A surface rich in histidine, glutamine and charged side chains poses a chemical problem: polar groups give up water when a binder covers them, and they need new partners in return. This site, on an XdhC family protein from a Chloroflexota bacterium, spreads such groups over helices, strands and loops. The binder is a nanobody, and both chains are numbered sequentially rather than by an antibody scheme. All structures and binding outcomes here are computed, and none has been tested by experiment.

Target sequence: MNATSIYNEIQSSLKKGERIAIATVVKTVGAAPCGVGTKMVVRADGTTYGSFSGPNIDGRVAHEALQAIQEGRTYVTHFHMDADQGEAVGSCGATLEVFIEILRPEPRLILARPPPG

Starting nanobody, the first lead: QVQLQESGGGLVQPGGSLRLSCIASGRTIDNYKVGWFRQVPGKERTFVSGINPNGGGTYYVNSVKGRFTISRDRAKNTVYLQMNSLKPEDTAVYYCAAYSTSSSTDYWGQGTQVTVSS

Structure prediction before any mutation:
């Protein structure tokens, strides 16, 4: 996945009026399956675009992102990948530090009546 | 240490129901987020549903909303996934995991097979 593809997906989701989360890897420890700067888009319905390429990581990111969307909060979190469960490359496991930020669609005016609240 | 064991999988016809259990031992998982994940052979595990600690929210991917319900029984140190209106595409090995966003340690079960077939 390249930067142009993820940008287009972000714009597509926002144009549909969807709240989305963007998860970005900001630090790795151990034999991580992806590098710093890798991004995933997570939509309010739990669907995703992009991957952190770990065996179990994308689903956990979706859980944290849905929470972030519902709470309206940006934060940093950690995802540990245990080698015994096939989650990381090598025998030592890996940890990703991930920045989760929320993007909201722009408000739209309805000339016949104002939007709620 | 926490150890998780899934149970309740099996073979069921389309439209049927199953209840999966994720039983924790070692210590309580009351303060952990718990998620259900599923894996089809040759593919990565994907998130299905999650539940936050202390009466926090429940979360579902779109393909299971309205059909699956996650719940927690604190007295039994157990998290459930009630699966109704099952479809063939729900066929997978289901795993539970307990994790904290403030810790680098996650716990995983060994999985239970769910097969939805005529």

## Positions 99 and 104

What do Y99→S and S104→N do in the binder's CDR3 loop? Y99 lies against target R60 and H63 and hydrogen-bonds to H63, while S104 makes a backbone hydrogen bond with target H80. Computed binding goes down sharply, and no reliable pose emerges. Serine probably cannot span the space the ring fills, though either mutation could be responsible.

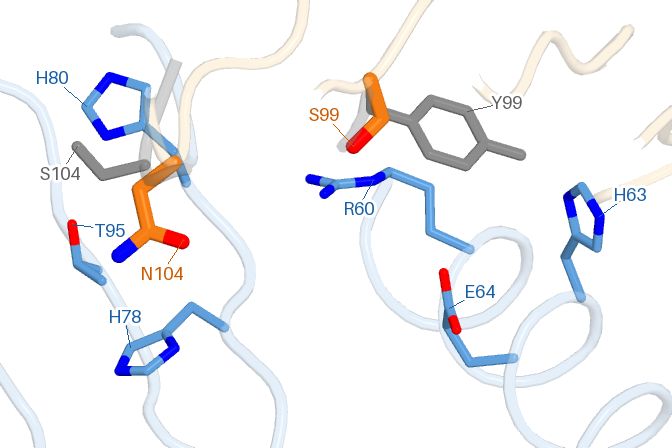
Y99→S and S104→N are overlaid on the lead's pose near target R60, H63 and H80, with old side chains gray, new ones orange and target residues blue. The close-ups each come from a single predicted structure, whose polar contacts are dashed; the text follows the consensus of the predictions, so the two can differ.

## Positions 33 and 99

How does K33→N fare with Y99→Q? In CDR1, K33 touches target H63, forms a salt bridge with E64 and hydrogen-bonds to Q67; Y99 covers target R60 and H63. The variant is predicted to bind far more weakly, with no dependable placement. Neutral amides plausibly replace neither the charge nor the ring.

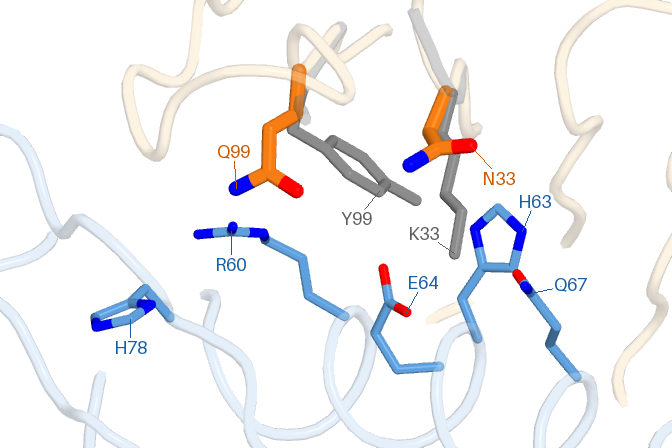
K33→N and Y99→Q, overlaid on the lead's pose, face target R60, H63, E64 and Q67.

## Positions 52 and 104

What comes of adding tyrosines through N52→Y and S104→Y? N52, in CDR2, hydrogen-bonds to target H63 and Q67, and S104 meets target H80 through a backbone bond. Predicted affinity decreases steeply, and the pose becomes uncertain. A bulky ring may disrupt the close polar fit at either position.

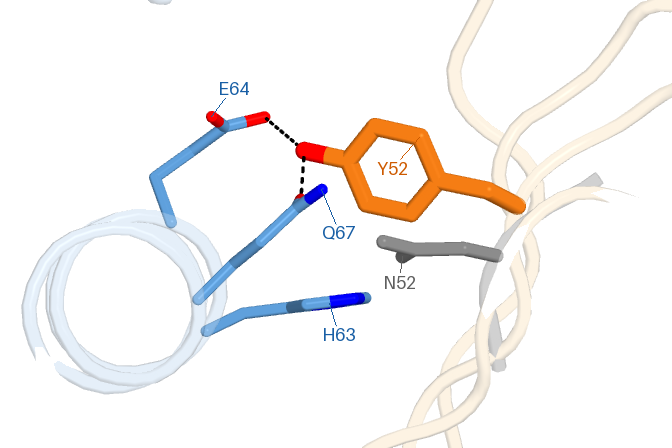
N52→Y is shown beside target H63, E64 and Q67.

## Positions 99 and 105

What if Y99→S is paired with T105→N? Y99 rests on target R60 and H63, whereas T105 only grazes target H80. This is a much poorer predicted binder, lacking a trustworthy pose. A second setback with Y99→S casts suspicion on the missing ring.

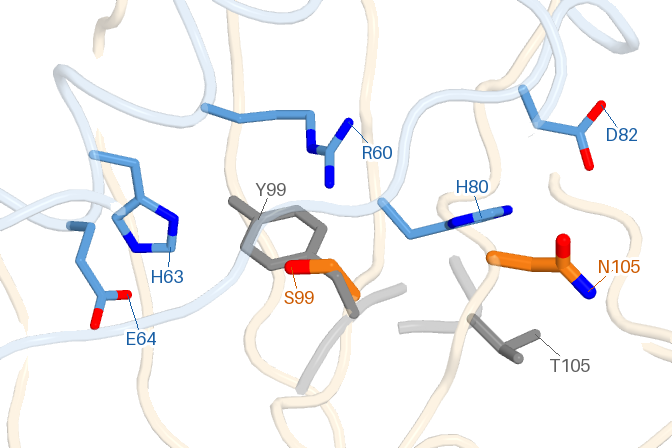
Y99→S and T105→N appear with target R60, H63, H80 and D82.

## Positions 50 and 104

Does it matter where a glycine sits, as with G50→T and S104→G? G50, in CDR2, brushes target H63, and S104 has its backbone bond to target H80. Computed binding drops a long way, and the complex cannot be placed with confidence. Threonine may crowd the histidine, or the new glycine may loosen CDR3.

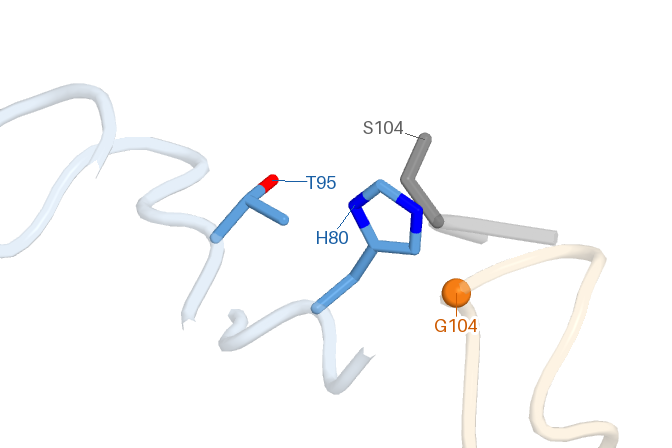
S104→G is shown near target H80 and T95.

## Positions 50 and 51

What follows from the modest mutations G50→A and I51→M? Both original residues make only glancing contact with target H63. Predicted affinity decreases greatly, leaving no convincing pose. Such light contacts do not explain the loss, although there may be no room for even a methyl group at binder position 50.

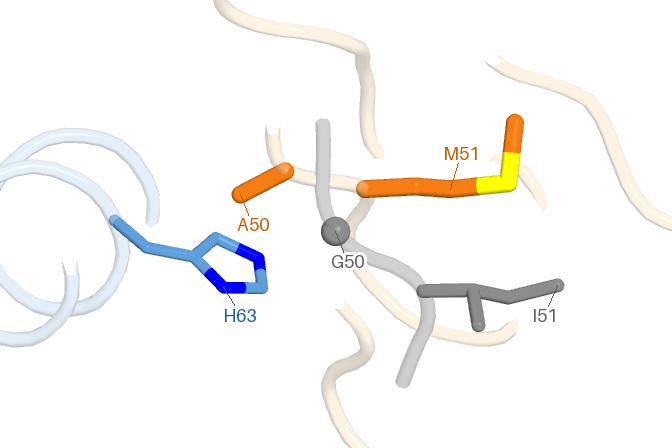
G50→A and I51→M are drawn with target H63.

## Positions 50 and 59

How do G50→N and Y59→V behave together? G50 skims target H63, while Y59, also in CDR2, stretches along the target helix over H63, L66, Q67 and Q70. The pair gives a far poorer predicted binder with an unresolved pose. Crowding at one position or lost coverage at the other could account for it.

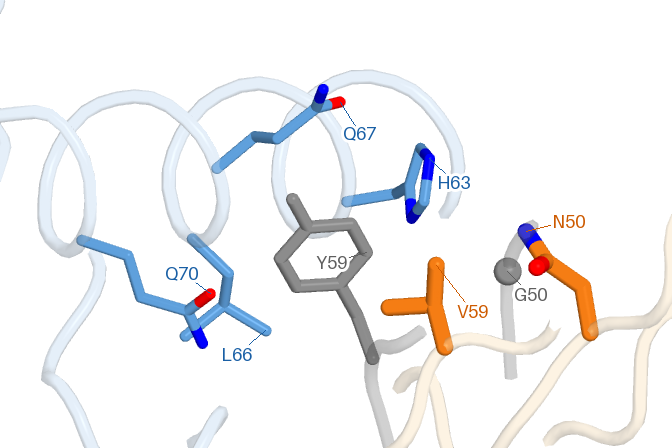
G50→N and Y59→V appear by target H63, L66, Q67 and Q70.

## Positions 59 and 106

What happens with Y59→N and D106→F? Y59 lines the target helix, and D106, in CDR3, forms a salt bridge with target R60. Computed binding goes down heavily, and no pose is well supported. Asparagine may suit the nonpolar target L66 poorly, and phenylalanine offers R60 no oxygen to bond with.

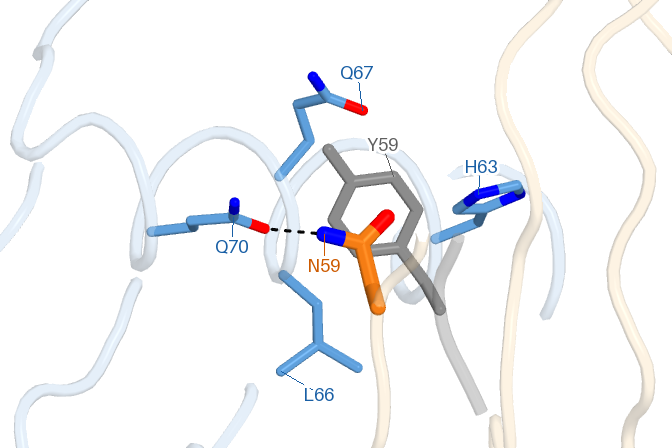
Y59→N is shown with target H63, L66, Q67 and Q70.

## Positions 50 and 99

What is the effect of G50→N with Y99→K? Both old residues meet target H63, and Y99 also leans on target R60. The variant is predicted to bind much more weakly and has no credible pose. Lysine would put a positive charge near R60, a possible penalty on top of replacing the glycine.

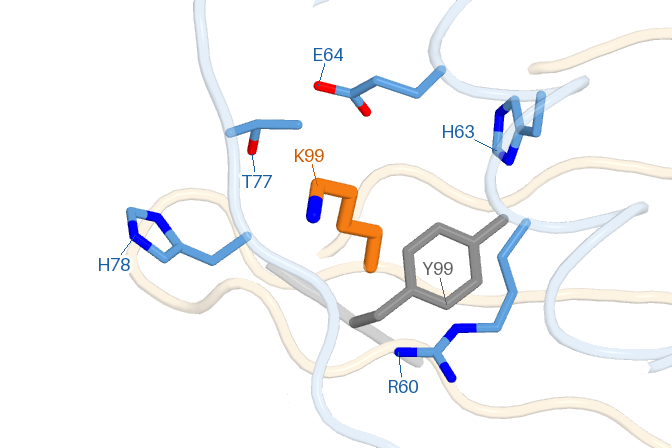
Y99→K is drawn among target R60, H63, E64 and H78.

## Positions 59 and 102

What if Y59→V comes with S102→R? Y59 covers target H63, L66, Q67 and Q70, while S102, in CDR3, has no lasting target contact. Predicted affinity increases, and this variant becomes the current lead.

The binder shifts, with V59 against target L66, Q67 and Q70 and R102 still without a steady partner. Binder F47 trades target G59 for L66, binder T58 gains a backbone hydrogen bond to target Q70, and binder V61 reaches target D45. The smaller valine may let the binder settle differently on the helix, though arginine's share is unknown. Since valine is tolerated here, G50→N is the likelier cause of the earlier loss with Y59→V.

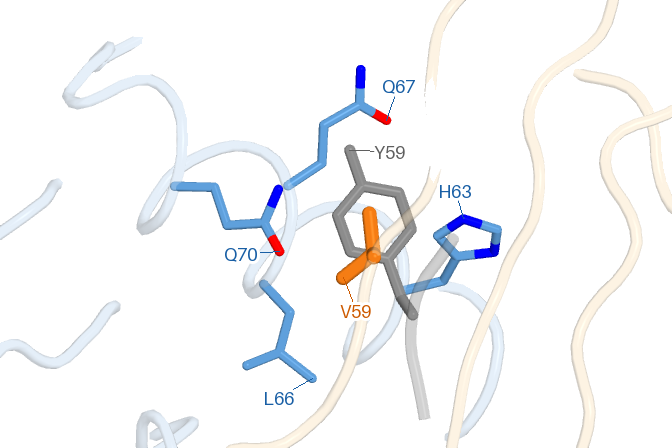
Y59→V is shown with target H63, L66, Q67 and Q70.

## Positions 50 and 103

How does the current lead respond to G50→Q and S103→H? G50 lightly touches target H63, and S103 just reaches target R60 and H80. Computed binding falls steeply, with no reliable pose. The result again fits a shortage of space at binder position 50, though the histidine may contribute.

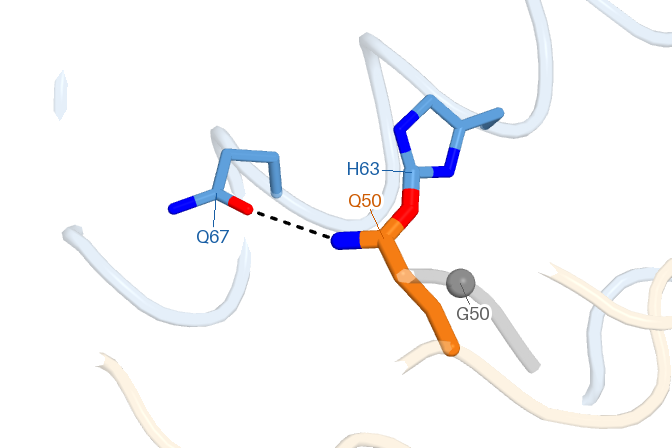
G50→Q appears near target H63 and Q67.

## Positions 103, 105 and 106

What comes of reworking CDR3 with S103→F, T105→P and D106→S? S103 grazes target R60 and H80, T105 now has no steady contact, and D106 lies against target R60 in a salt bridge. The variant is predicted to bind more tightly, so all three mutations pass into the current lead.

S106 hydrogen-bonds to target D82, including through the backbone. F103 brushes target H80 and T95, P105 brushes H80 and D82, and binder V59 gains contact with target H63. Removing a negative charge may ease the approach to D82 while proline stiffens the loop, but no single mutation can be credited.

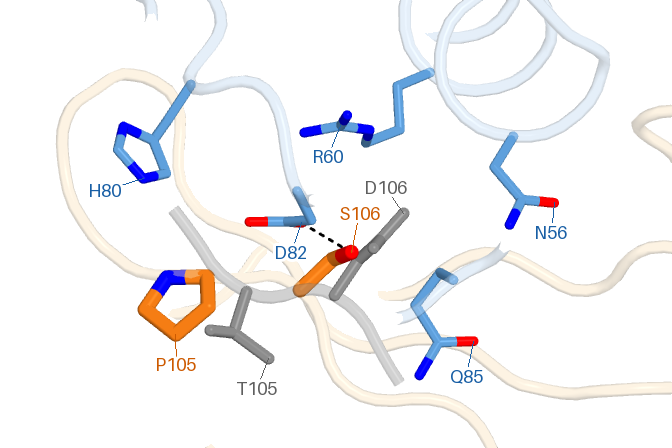
T105→P and D106→S are drawn with target R60, H80, D82 and Q85.

## Positions 50, 52 and 106

Where do G50→L, N52→L and S106→Q take the design? G50 borders target H63, N52 hydrogen-bonds to target H63 and Q67, and S106 bonds to target D82. The result is a much poorer predicted binder whose placement is uncertain. Leucine's side chain cannot form asparagine's hydrogen bonds, and added bulk may hurt at the other two positions.

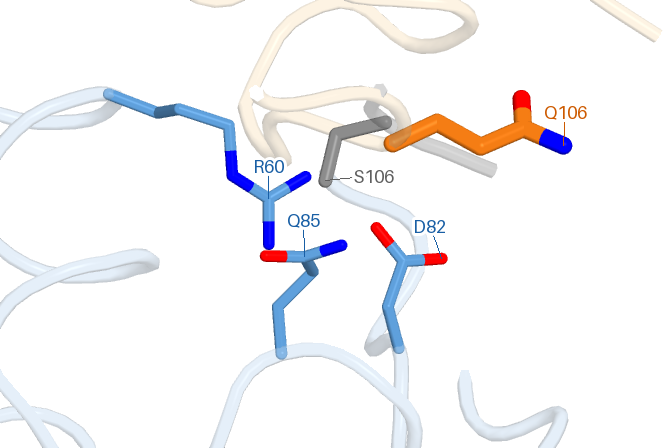
S106→Q is overlaid on the lead's pose beside target R60, D82 and Q85.

## Positions 50 and 103 again

What about G50→V with F103→E? G50 skims target H63, and F103 lightly meets target H80 and T95. Predicted affinity decreases sharply, and no convincing pose remains. Every replacement of G50, polar or not, has accompanied a large loss, which suggests a size limit, although none is made alone.

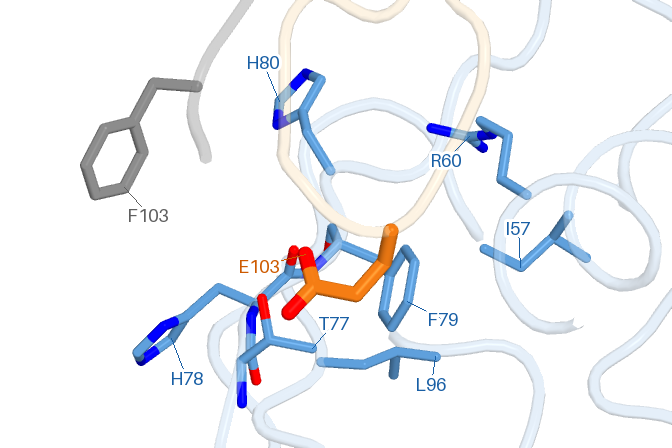
F103→E, overlaid on the lead's pose, lies near target R60, H78, F79 and H80.

## Positions 99, 105 and 106

How do Y99→H, P105→L and S106→N compare with the current lead? Y99 holds target R60 and H63, P105 grazes target H80 and D82, and S106 bonds to D82. Computed binding goes down by a wide margin.

In a shifted pose, H99 only brushes target H63 and E64, L105 has no steady contact, and N106 rests on target R60 without the D82 bonds. Binder F47 also leaves target A62. The smaller ring seems a poor substitute for tyrosine, and the lost hydrogen bonds probably add to the cost.

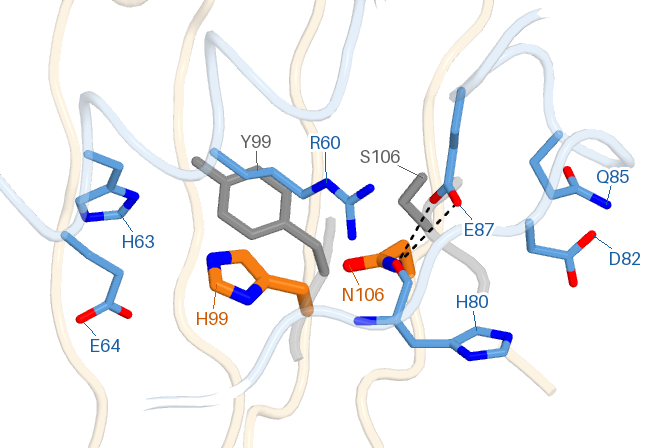
Y99→H and S106→N appear with target R60, H63, E64 and D82.

## Positions 56, 58 and 59

What do G56→Q, T58→I and V59→L do in CDR2? G56 just touches target Q67 and E71, T58 has a backbone bond to target Q70, and V59 sits on target H63, L66, Q67 and Q70. The variant is predicted to bind far more weakly, without a dependable pose. All three side chains grow, perhaps pushing the loop off the helix.

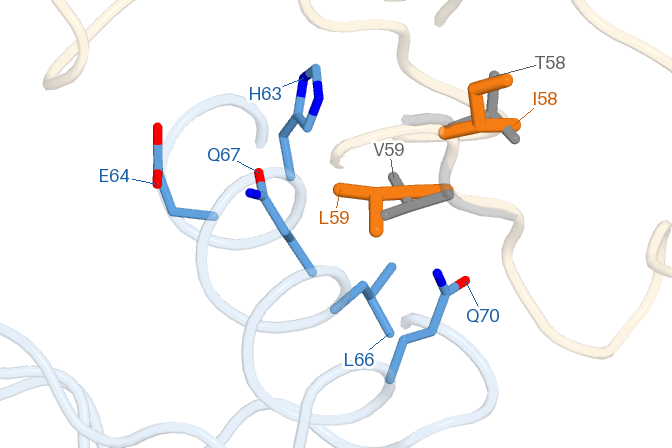
T58→I and V59→L are overlaid on the lead's pose along target H63, L66, Q67 and Q70.

## Positions 100 and 104

What follows from S100→G and S104→T in CDR3? S100 has no persistent target contact, and S104 now only grazes target H80 and D82. Computed binding goes up, and the variant takes over as the current lead.

G100 and T104 merely brush target H80. Elsewhere, binder R102 gains a backbone hydrogen bond to target T95, binder N62 bonds backbone to backbone with target D45, and binder F47 returns to target G59. Binder K33, V59 and V61 lose their packing against target H63, Q70 and D45, respectively. The benefit is probably indirect, through the shape of the loop.

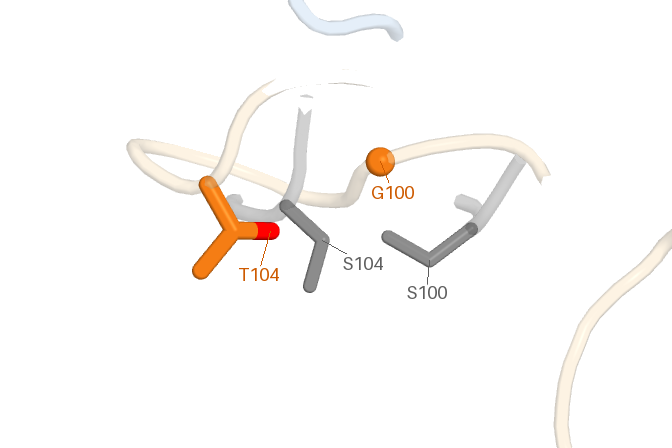
S100→G and S104→T are shown with no target residue close enough to draw.

## Positions 100 and 106

How do G100→Q and S106→T fare? G100 skims target H80, and S106 now hydrogen-bonds to both target R60 and D82. Predicted affinity decreases greatly.

The pose moves, Q100 finds no steady partner, and T106 keeps target R60 but loses D82. Binder K33 regains target H63, while binder E44, R45 and N62 lose, respectively, packing on target P55 and hydrogen bonds to N56 and D45. Either larger side chain may reshape CDR3 enough to tilt the binder.

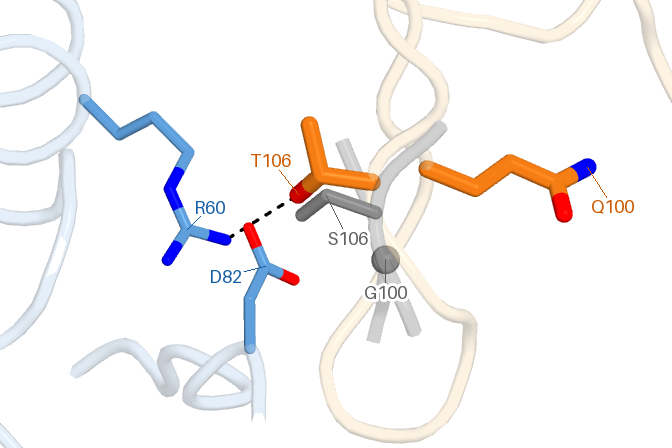
G100→Q and S106→T are drawn with target R60 and D82.

## What this target wants

The best design carries Y59→V, S100→G, S102→R, S103→F, S104→T, T105→P and D106→S. It is a far better predicted binder than the starting nanobody, and its interface is modelled with confidence.

Final sequence: QVQLQESGGGLVQPGGSLRLSCIASGRTIDNYKVGWFRQVPGKERTFVSGINPNGGGTVYVNSVKGRFTISRDRAKNTVYLQMNSLKPEDTAVYYCAAYGTRFTPSYWGQGTQVTVSS

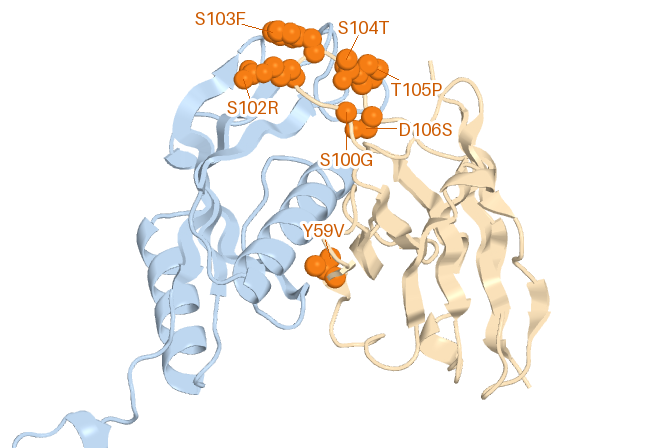
The final complex shows the target in pale blue and the binder in pale orange, with side chains that differ from the start as orange spheres.

The predictions favor a binder built around target H63, with tyrosine at 99 covering it and R60, asparagine at 52 bonding to it and Q67, and glycine at 50 leaving room. Along the same helix, they favor lysine at 33 opposite target E64, a compact valine at 59 against target L66, and a backbone bond from binder T58 to target Q70.

In CDR3, they favor serine at 106, small and polar enough to bond with both target R60 and D82, in a loop containing G100, F103, T104 and P105. That loop lets binder R102 lie against target H78 and form backbone bonds with H80 and T95. The unmutated framework supplies much of the rest: aromatic F37 and F47 cover target G59, W108 meets target N56 and Q85, E44 and R45 rest on target P55, and N62 bonds to target D45.

Because the mutations always come in groups, each preference is an inference. The predictions argue against replacing binder G50 or Y99, removing the polar groups at 33 and 52, or putting anything larger than serine at 106.